# Substitutions in a minibinder directed at a plant acyl-CoA-binding protein

The target was an acyl-CoA-binding protein from a flowering plant (Mesangiospermae), a small helical carrier of fatty acyl-CoA esters. The site extended over several helices and a loop, and mixed nonpolar and aromatic side chains with charged ones.

Target sequence: MGLKEEFEEHAEKVKTLPAAPSNDDMLILYGLYKQATVGPVNTSRPGMFNMREKYKWDAWKAVEGKSKEEAMGDYITKVKQLFEAAGSS

Starting design, a minibinder of 69 residues: SLDEAEREALAIIRDSGASPRTRRIIKRFMRNVLRQARRRGASSPRAQLEILRRVSVFAEIAAGADENQ

The two are predicted to dock like this:
């Protein structure tokens, strides 16, 4: 199984987490997902009137230095950690 | 109110582009988040924003992972 296929598998698997991850963990996953699928941030930072979008953008910006492949690997690792923490295994 | 947050979260899910199956999964996630907030009495505007952020983030990830993306 290739890296992209494993990444996509874990993106699907995250839908089955038994408990909602913390806000911080969700944002980490979001940033890595965007970096892996789009690449570095390509939009302006949202203003304070769009706080929900600002937090999402900041999470994406935080990982802009990662290659798409590195972001895929880090995403996979994070999903595995979340399942271990939830006790799914 | 958390009822207003739920209404807005449902709109986020509807607009996500997710398949019907994936939208059902996101709604379940939303209901779990709202249940926890109601149990803790966390209904402030800040809590509502955090709920909507979690739903929006999860919806975007889940919709992006749909097999038809």
């Amino acid at each position: 199984m290739g890296l992209k296929e494993e990444f996509e598998e874990h993106a699907e698997k995250v839908k089955t987490l038994p408990a909602a991850p913390s806000n911080d963990d969700m944002l980490i996953l979001y940033g890595l997902y965007k970096q892996a699928t789009v690449g570095p941030v390509n939009t302006s930072r949202p203003g304070m009137f769009n706080m929900r979008e600002k937090y999402k953008w900041d999470a994406w910006k935080a990982v802009e230095g990662k290659s798409k492949e590195e972001a895929m690997g880090d995403y996979i690792t994070k999903v595995k950690q979340l399942f271990e923490a939830a006790g799914s295994s | 109110s958390l009822d207003e947050a739920e209404r807005e979260a449902l709109a986020i899910i509807r607009d996500s582009g997710a398949s019907p199956r994936t939208r059902r999964i996101i709604k379940r996630f939303m209901r779990n988040v709202l249940r926890q907030a109601r149990r803790r009495g966390a209904s402030s505007p800040r809590a509502q924003l955090e709920i909507l952020r979690r739903v929006s983030v999860f919806a975007e990830i889940a919709a992006g992972a749909d097999e038809n993306q």

Every structure and effect reported here came from computation, not measurement. At each step, a script made one or more substitutions in the best design so far, and the variant was compared with that design.

## Helix 3 and the target's helical face

Step 1 introduced S56W in binder helix 3, where the serine had rested against target R52 and hydrogen-bonded to target K56. Predicted binding was much weaker, and the variant could not be placed reliably on the target. Tryptophan lacks the serine hydroxyl and was probably too bulky for this position.

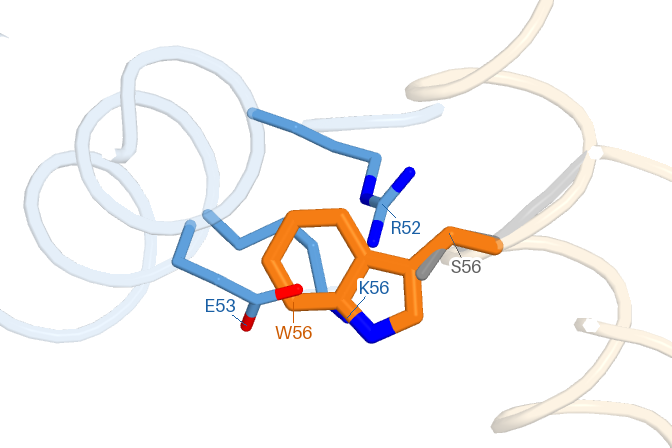
S56W laid onto the earlier pose, with the old side chain in gray, the new one in orange and target R52, E53 and K56 in blue. Only one of the repeated predictions is pictured each time, with dashes for its possible hydrogen bonds; a bond that most other predictions lack is treated as absent in the text.

In step 2, I61E replaced a helix 3 side chain that lay against target L29, Y30 and Y33. The calculation strongly disfavored it and gave no dependable complex. A likely cause was the cost of burying a carboxylate against a largely nonpolar patch.

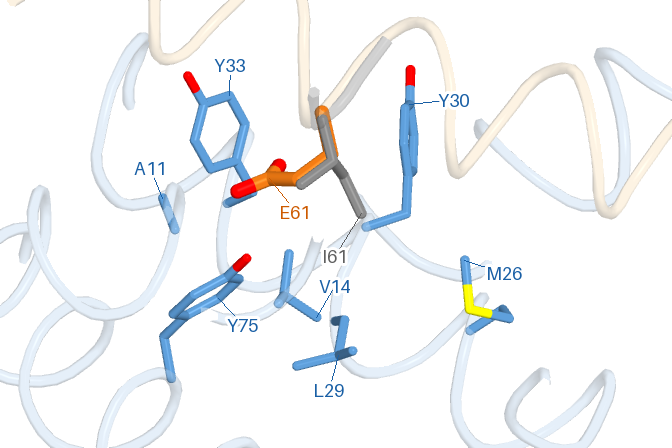
I61E laid onto the earlier pose, with target A11, V14, M26, L29, Y30, Y33 and Y75.

## Helices 1 and 2 and their connecting loop

Binder I12, in helix 1, only grazed target R52 before step 3 introduced I12K. The substitution was expected to reduce affinity sharply, and the binding mode became uncertain. So slight a contact explained little, although lysine may have repelled the arginine or disturbed the binder's own packing.

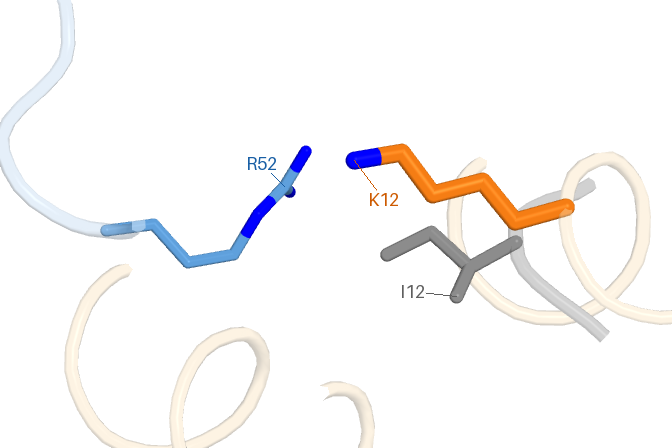
I12K laid onto the earlier pose, with target R52.

Step 4 tested I25A, shortening a helix 2 residue that touched target K15. Predicted binding was essentially unchanged, and isoleucine was retained. Alanine still reached K15, and binder T22 now packed there too, suggesting that this contact did not require a large side chain. Elsewhere, binder E60 lost its salt bridge to target K34, and binder I61 lost contact with target Y33.

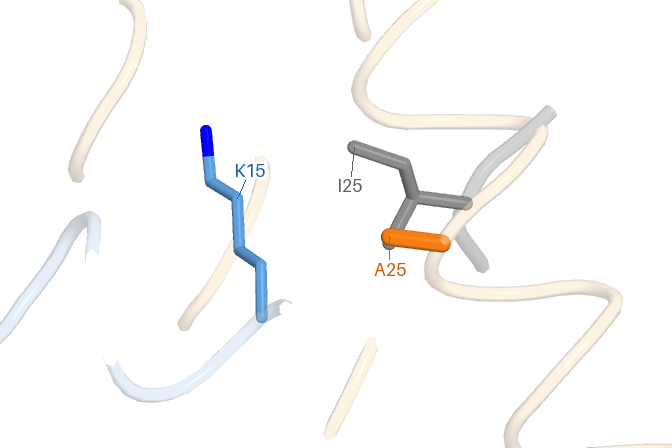
I25A with target K15.

Step 5 made S19T in the binder loop, at a residue with no persistent target contact. The calculation strongly favored this variant, which became the best design so far. Threonine likewise made no lasting contact, but the interface shifted: binder T22 and N68 packed against target K15 and E8, respectively, and binder D66 approached the like-charged target E12. Hydrogen bonds from binder R54 to target N23 and from the binder A65 backbone to target Y33 disappeared. These mixed changes did not explain the gain; the branched threonine may have steadied the loop.

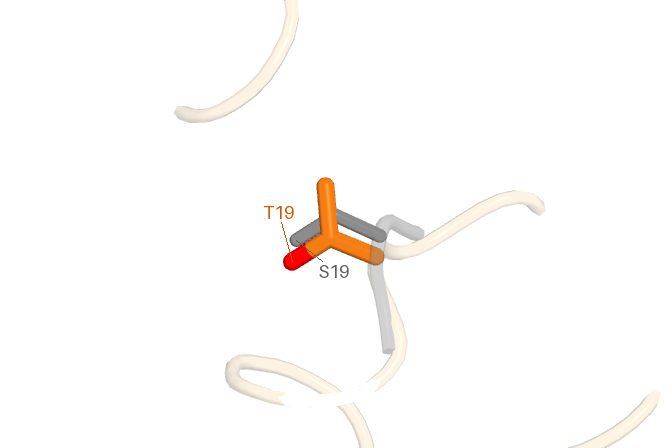
S19T, with no target residue near enough to be drawn.

## The middle and C-terminal part of helix 3

In step 6, V57A trimmed a binder side chain in contact with target M26, Y30 and K56. Predicted binding was stronger, and the substitution was carried forward. Alanine kept the M26 and Y30 contacts, while binder I12 and R54 gained packing against target R52 and S22, respectively. A smaller residue plausibly let the helix settle more closely onto the target.

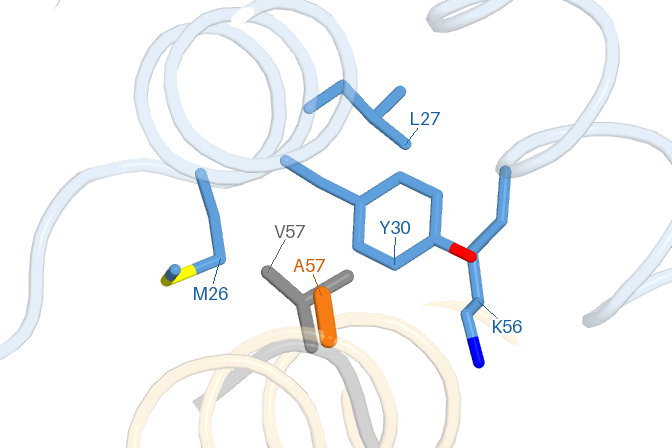
V57A with target M26, L27, Y30 and K56.

Step 7 introduced A65T where the binder alanine met target A11. This was expected to reduce affinity, and it was not kept. Threonine preserved the contact and added hydrogen bonds to target E12 and K15. These may not have repaid the cost of desolvating polar groups and placing a β-branched residue in a helix.

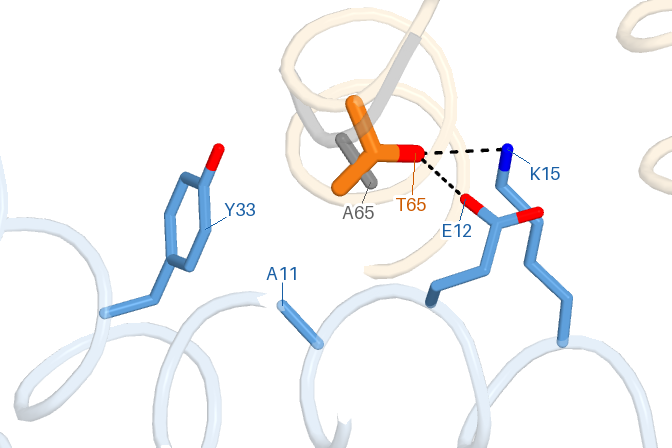
A65T with target A11, E12, K15 and Y33.

## The target loop and adjoining helices

Binder F29, in helix 2, lay against target A20, P21 and M26 when step 8 introduced F29R. Predicted binding was far weaker, with no well-defined arrangement of the two chains. A flexible, charged arginine was presumably a poor replacement for an aromatic ring on this nonpolar surface.

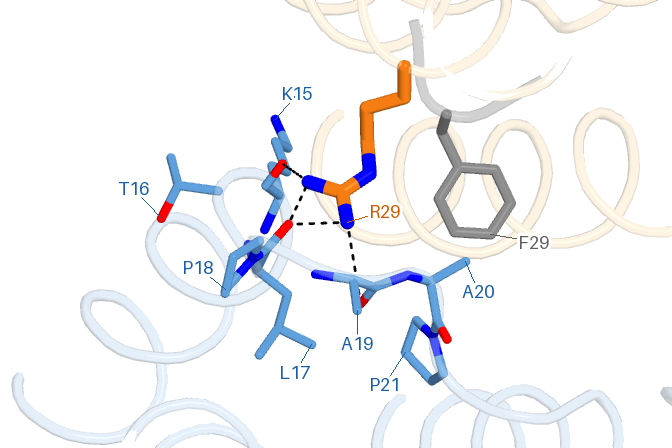
F29R with the target segment from K15 to P21.

Step 9, F58Q, removed a helix 3 ring that contacted target V14, K15 and M26. The variant was heavily disfavored by the calculation and had no reliable placement. Polar glutamine probably could not replace the ring's packing against valine, methionine and the aliphatic part of lysine.

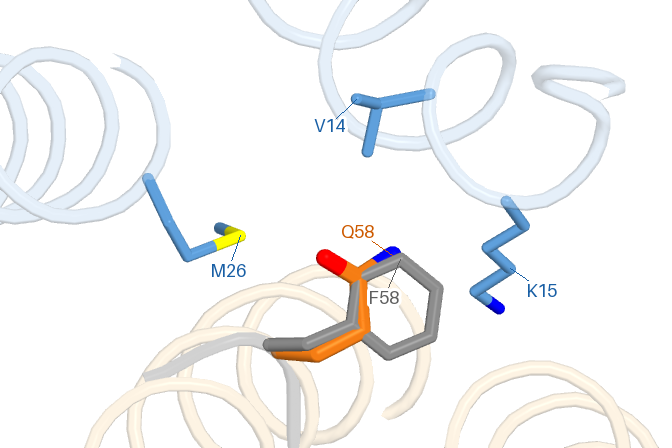
F58Q laid onto the earlier pose, with target V14, K15 and M26.

Step 10 repeated I61E, now in the S19T/V57A background, where the isoleucine touched target L29 and Y33. Predicted binding was again much weaker and the complex poorly defined. The intervening substitutions had apparently made this patch no more hospitable to a charge.

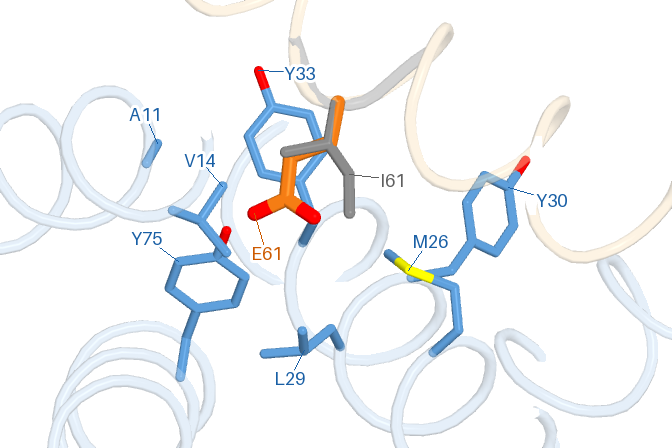
I61E laid onto the earlier design's pose, with target residues including L29, Y30 and Y33.

In step 11, T22Q altered a helix 2 residue that hydrogen-bonded to target K15. A large reduction in affinity was expected, and no trustworthy binding mode emerged. Glutamine can also form hydrogen bonds, so the short reach of threonine, or its role in the local fold, may have mattered.

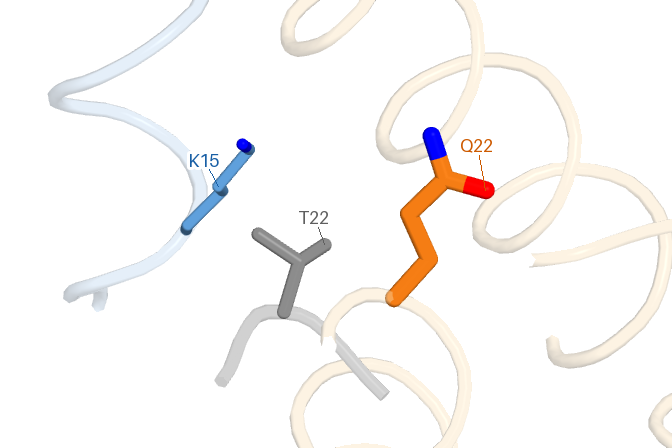
T22Q with target K15.

Step 12 tested I61L, exchanging the binder isoleucine beside target L29 and Y33 for its isomer. The calculation strongly disfavored the exchange. Leucine touched both residues and the binder G64 backbone hydrogen-bonded to Y33, but binder F29 lost contact with target P21. These modest differences did not account for so large an effect, which suggested sensitivity to side-chain shape as well as polarity.

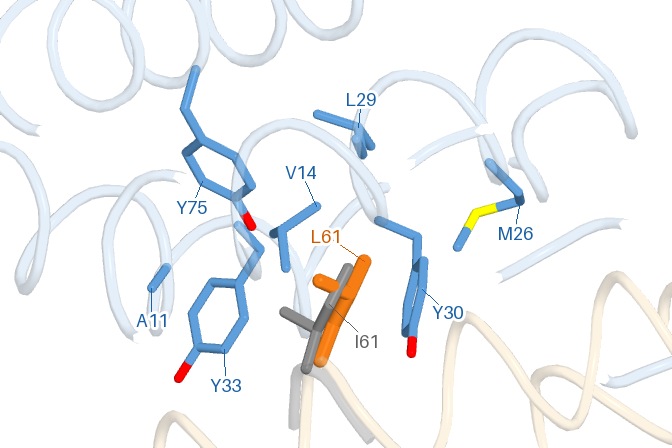
I61L with target residues including M26, L29 and Y33.

Step 13 combined R21K/R54Q. Binder R21, in helix 2, had only brushed target E12, whereas R54, in helix 3, had hydrogen-bonded to the target P21 backbone and lain along target S22, N23 and M26. Predicted binding was weaker, and the pair was dropped. Binder K21 made no stable contact, and Q54 kept all the arginine's partners except S22. Reduced coverage of the target loop may have contributed, but neither substitution was tested alone.

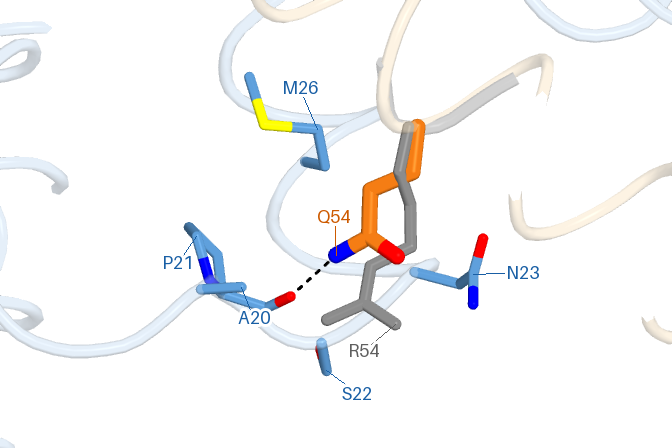
R54Q with target A20, P21, S22, N23 and M26.

In step 14, I61F put an aromatic ring where the binder isoleucine met target L29 and Y33. It was expected to reduce affinity greatly, and the binder's position could not be established. The ring was probably too large, consistent with a nonpolar recess closely matched to isoleucine.

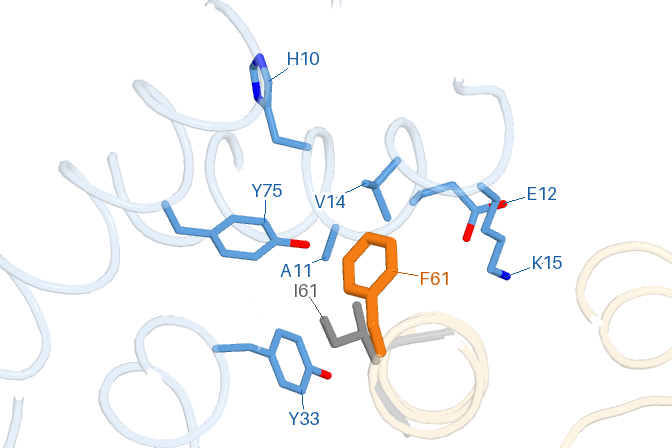
I61F laid onto the earlier pose, with target residues including A11, V14, Y33 and Y75.

## Along helix 3, from target R52 to target A11

Step 15 paired K27R/R53I. Binder K27, in helix 2, had no persistent target contact, and R53, in helix 3, rested on target L27, R52 and Y55. The pair was expected to enhance affinity, and both substitutions entered the best design so far. Binder R27 also lacked a steady contact, I53 kept the same partners, and Q69 gained a hydrogen bond to target E12. Isoleucine may have suited the leucine and tyrosine while removing a positive charge beside target R52, although its contribution was not isolated.

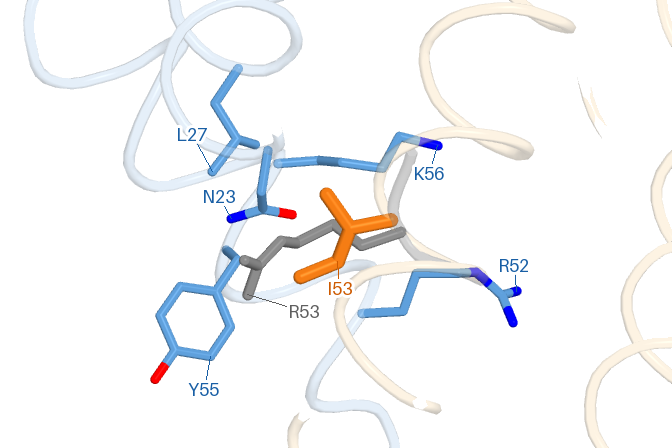
R53I with target N23, L27, R52, Y55 and K56.

Step 16, A57G, removed the binder methyl group that touched target M26 and Y30. The calculation showed no clear preference, so alanine stayed. Glycine only skimmed target M26, Y30 and K56, and binder R54 lost its contact with M26. Together with V57A, this suggested that small size mattered more here than side-chain packing.

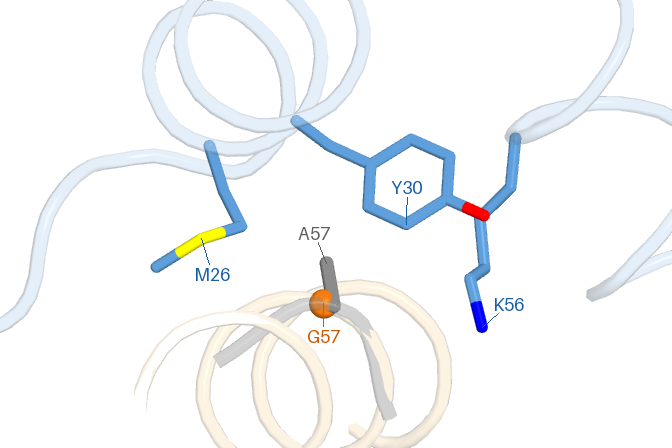
A57G with target M26, Y30 and K56.

In step 17, A65I enlarged the binder residue facing target A11. Predicted binding was weaker, and alanine was retained. Isoleucine touched target A11 and E12, but binder N68 and Q69 lost their respective contacts with target E8 and E12. As with threonine, a larger, β-branched residue may have unsettled the end of the helix.

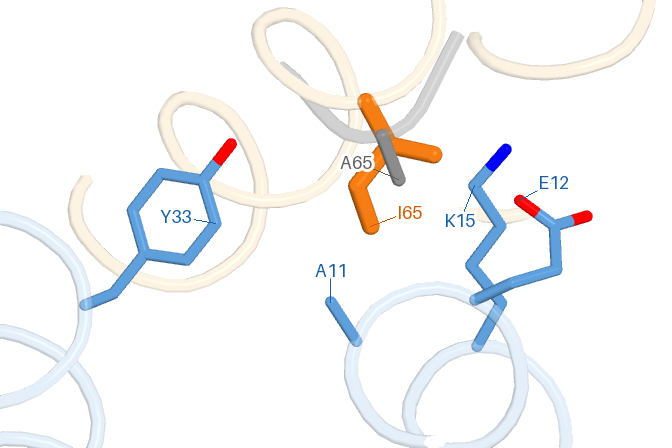
A65I with target A11, E12, K15 and Y33.

Step 18 introduced L52R at a binder leucine in marginal contact with target R52. Expected affinity remained about the same, and the substitution was not adopted. The new arginine packed against target R52, and binder N32 hydrogen-bonded to the target A20 backbone. Repulsion between the arginines may have offset these additions.

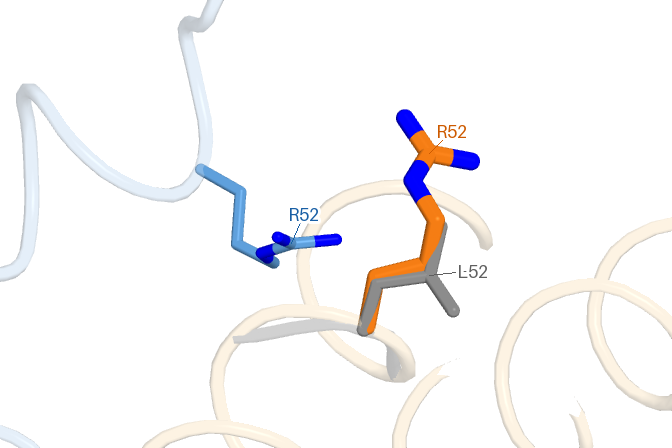
Binder L52R with target R52.

## The interface as a whole

The best design overall came from step 15 and carried S19T/K27R/R53I/V57A. Its predicted binding was much stronger than that of the starting design, and its interface was modelled with confidence.

Final sequence: SLDEAEREALAIIRDSGATPRTRRIIRRFMRNVLRQARRRGASSPRAQLEILIRVSAFAEIAAGADENQ

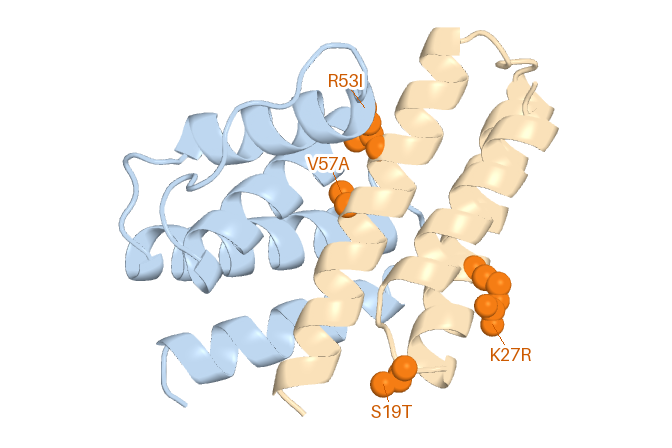
The final complex, with the target in pale blue, the binder in pale orange and side chains that differ from the start as orange spheres.

The predictions favored a binder with a closely fitted nonpolar center: F29 against target A20, P21 and M26, F58 against target V14, K15 and M26, and I61 against target L29 and Y33. Beside this center, they favored short hydroxyl-bearing residues, with binder T22 bonding to target K15 and binder S56 to target E53 and K56. Binder R54 lay along the target loop and E60 formed salt bridges with target K34 and K56, although neither was tested individually.

Small side chains were preferred at binder positions 57 and 65, as was threonine at loop position 19. Isoleucine at position 53, facing target L27, R52 and Y55, was favored in combination with K27R. The calculations argued against charged or polar replacements for the binder's central nonpolar residues, other hydrophobic shapes at position 61, lysine at 12, glutamine at 22, tryptophan at 56 and β-branched residues at 65, even where these last added contacts.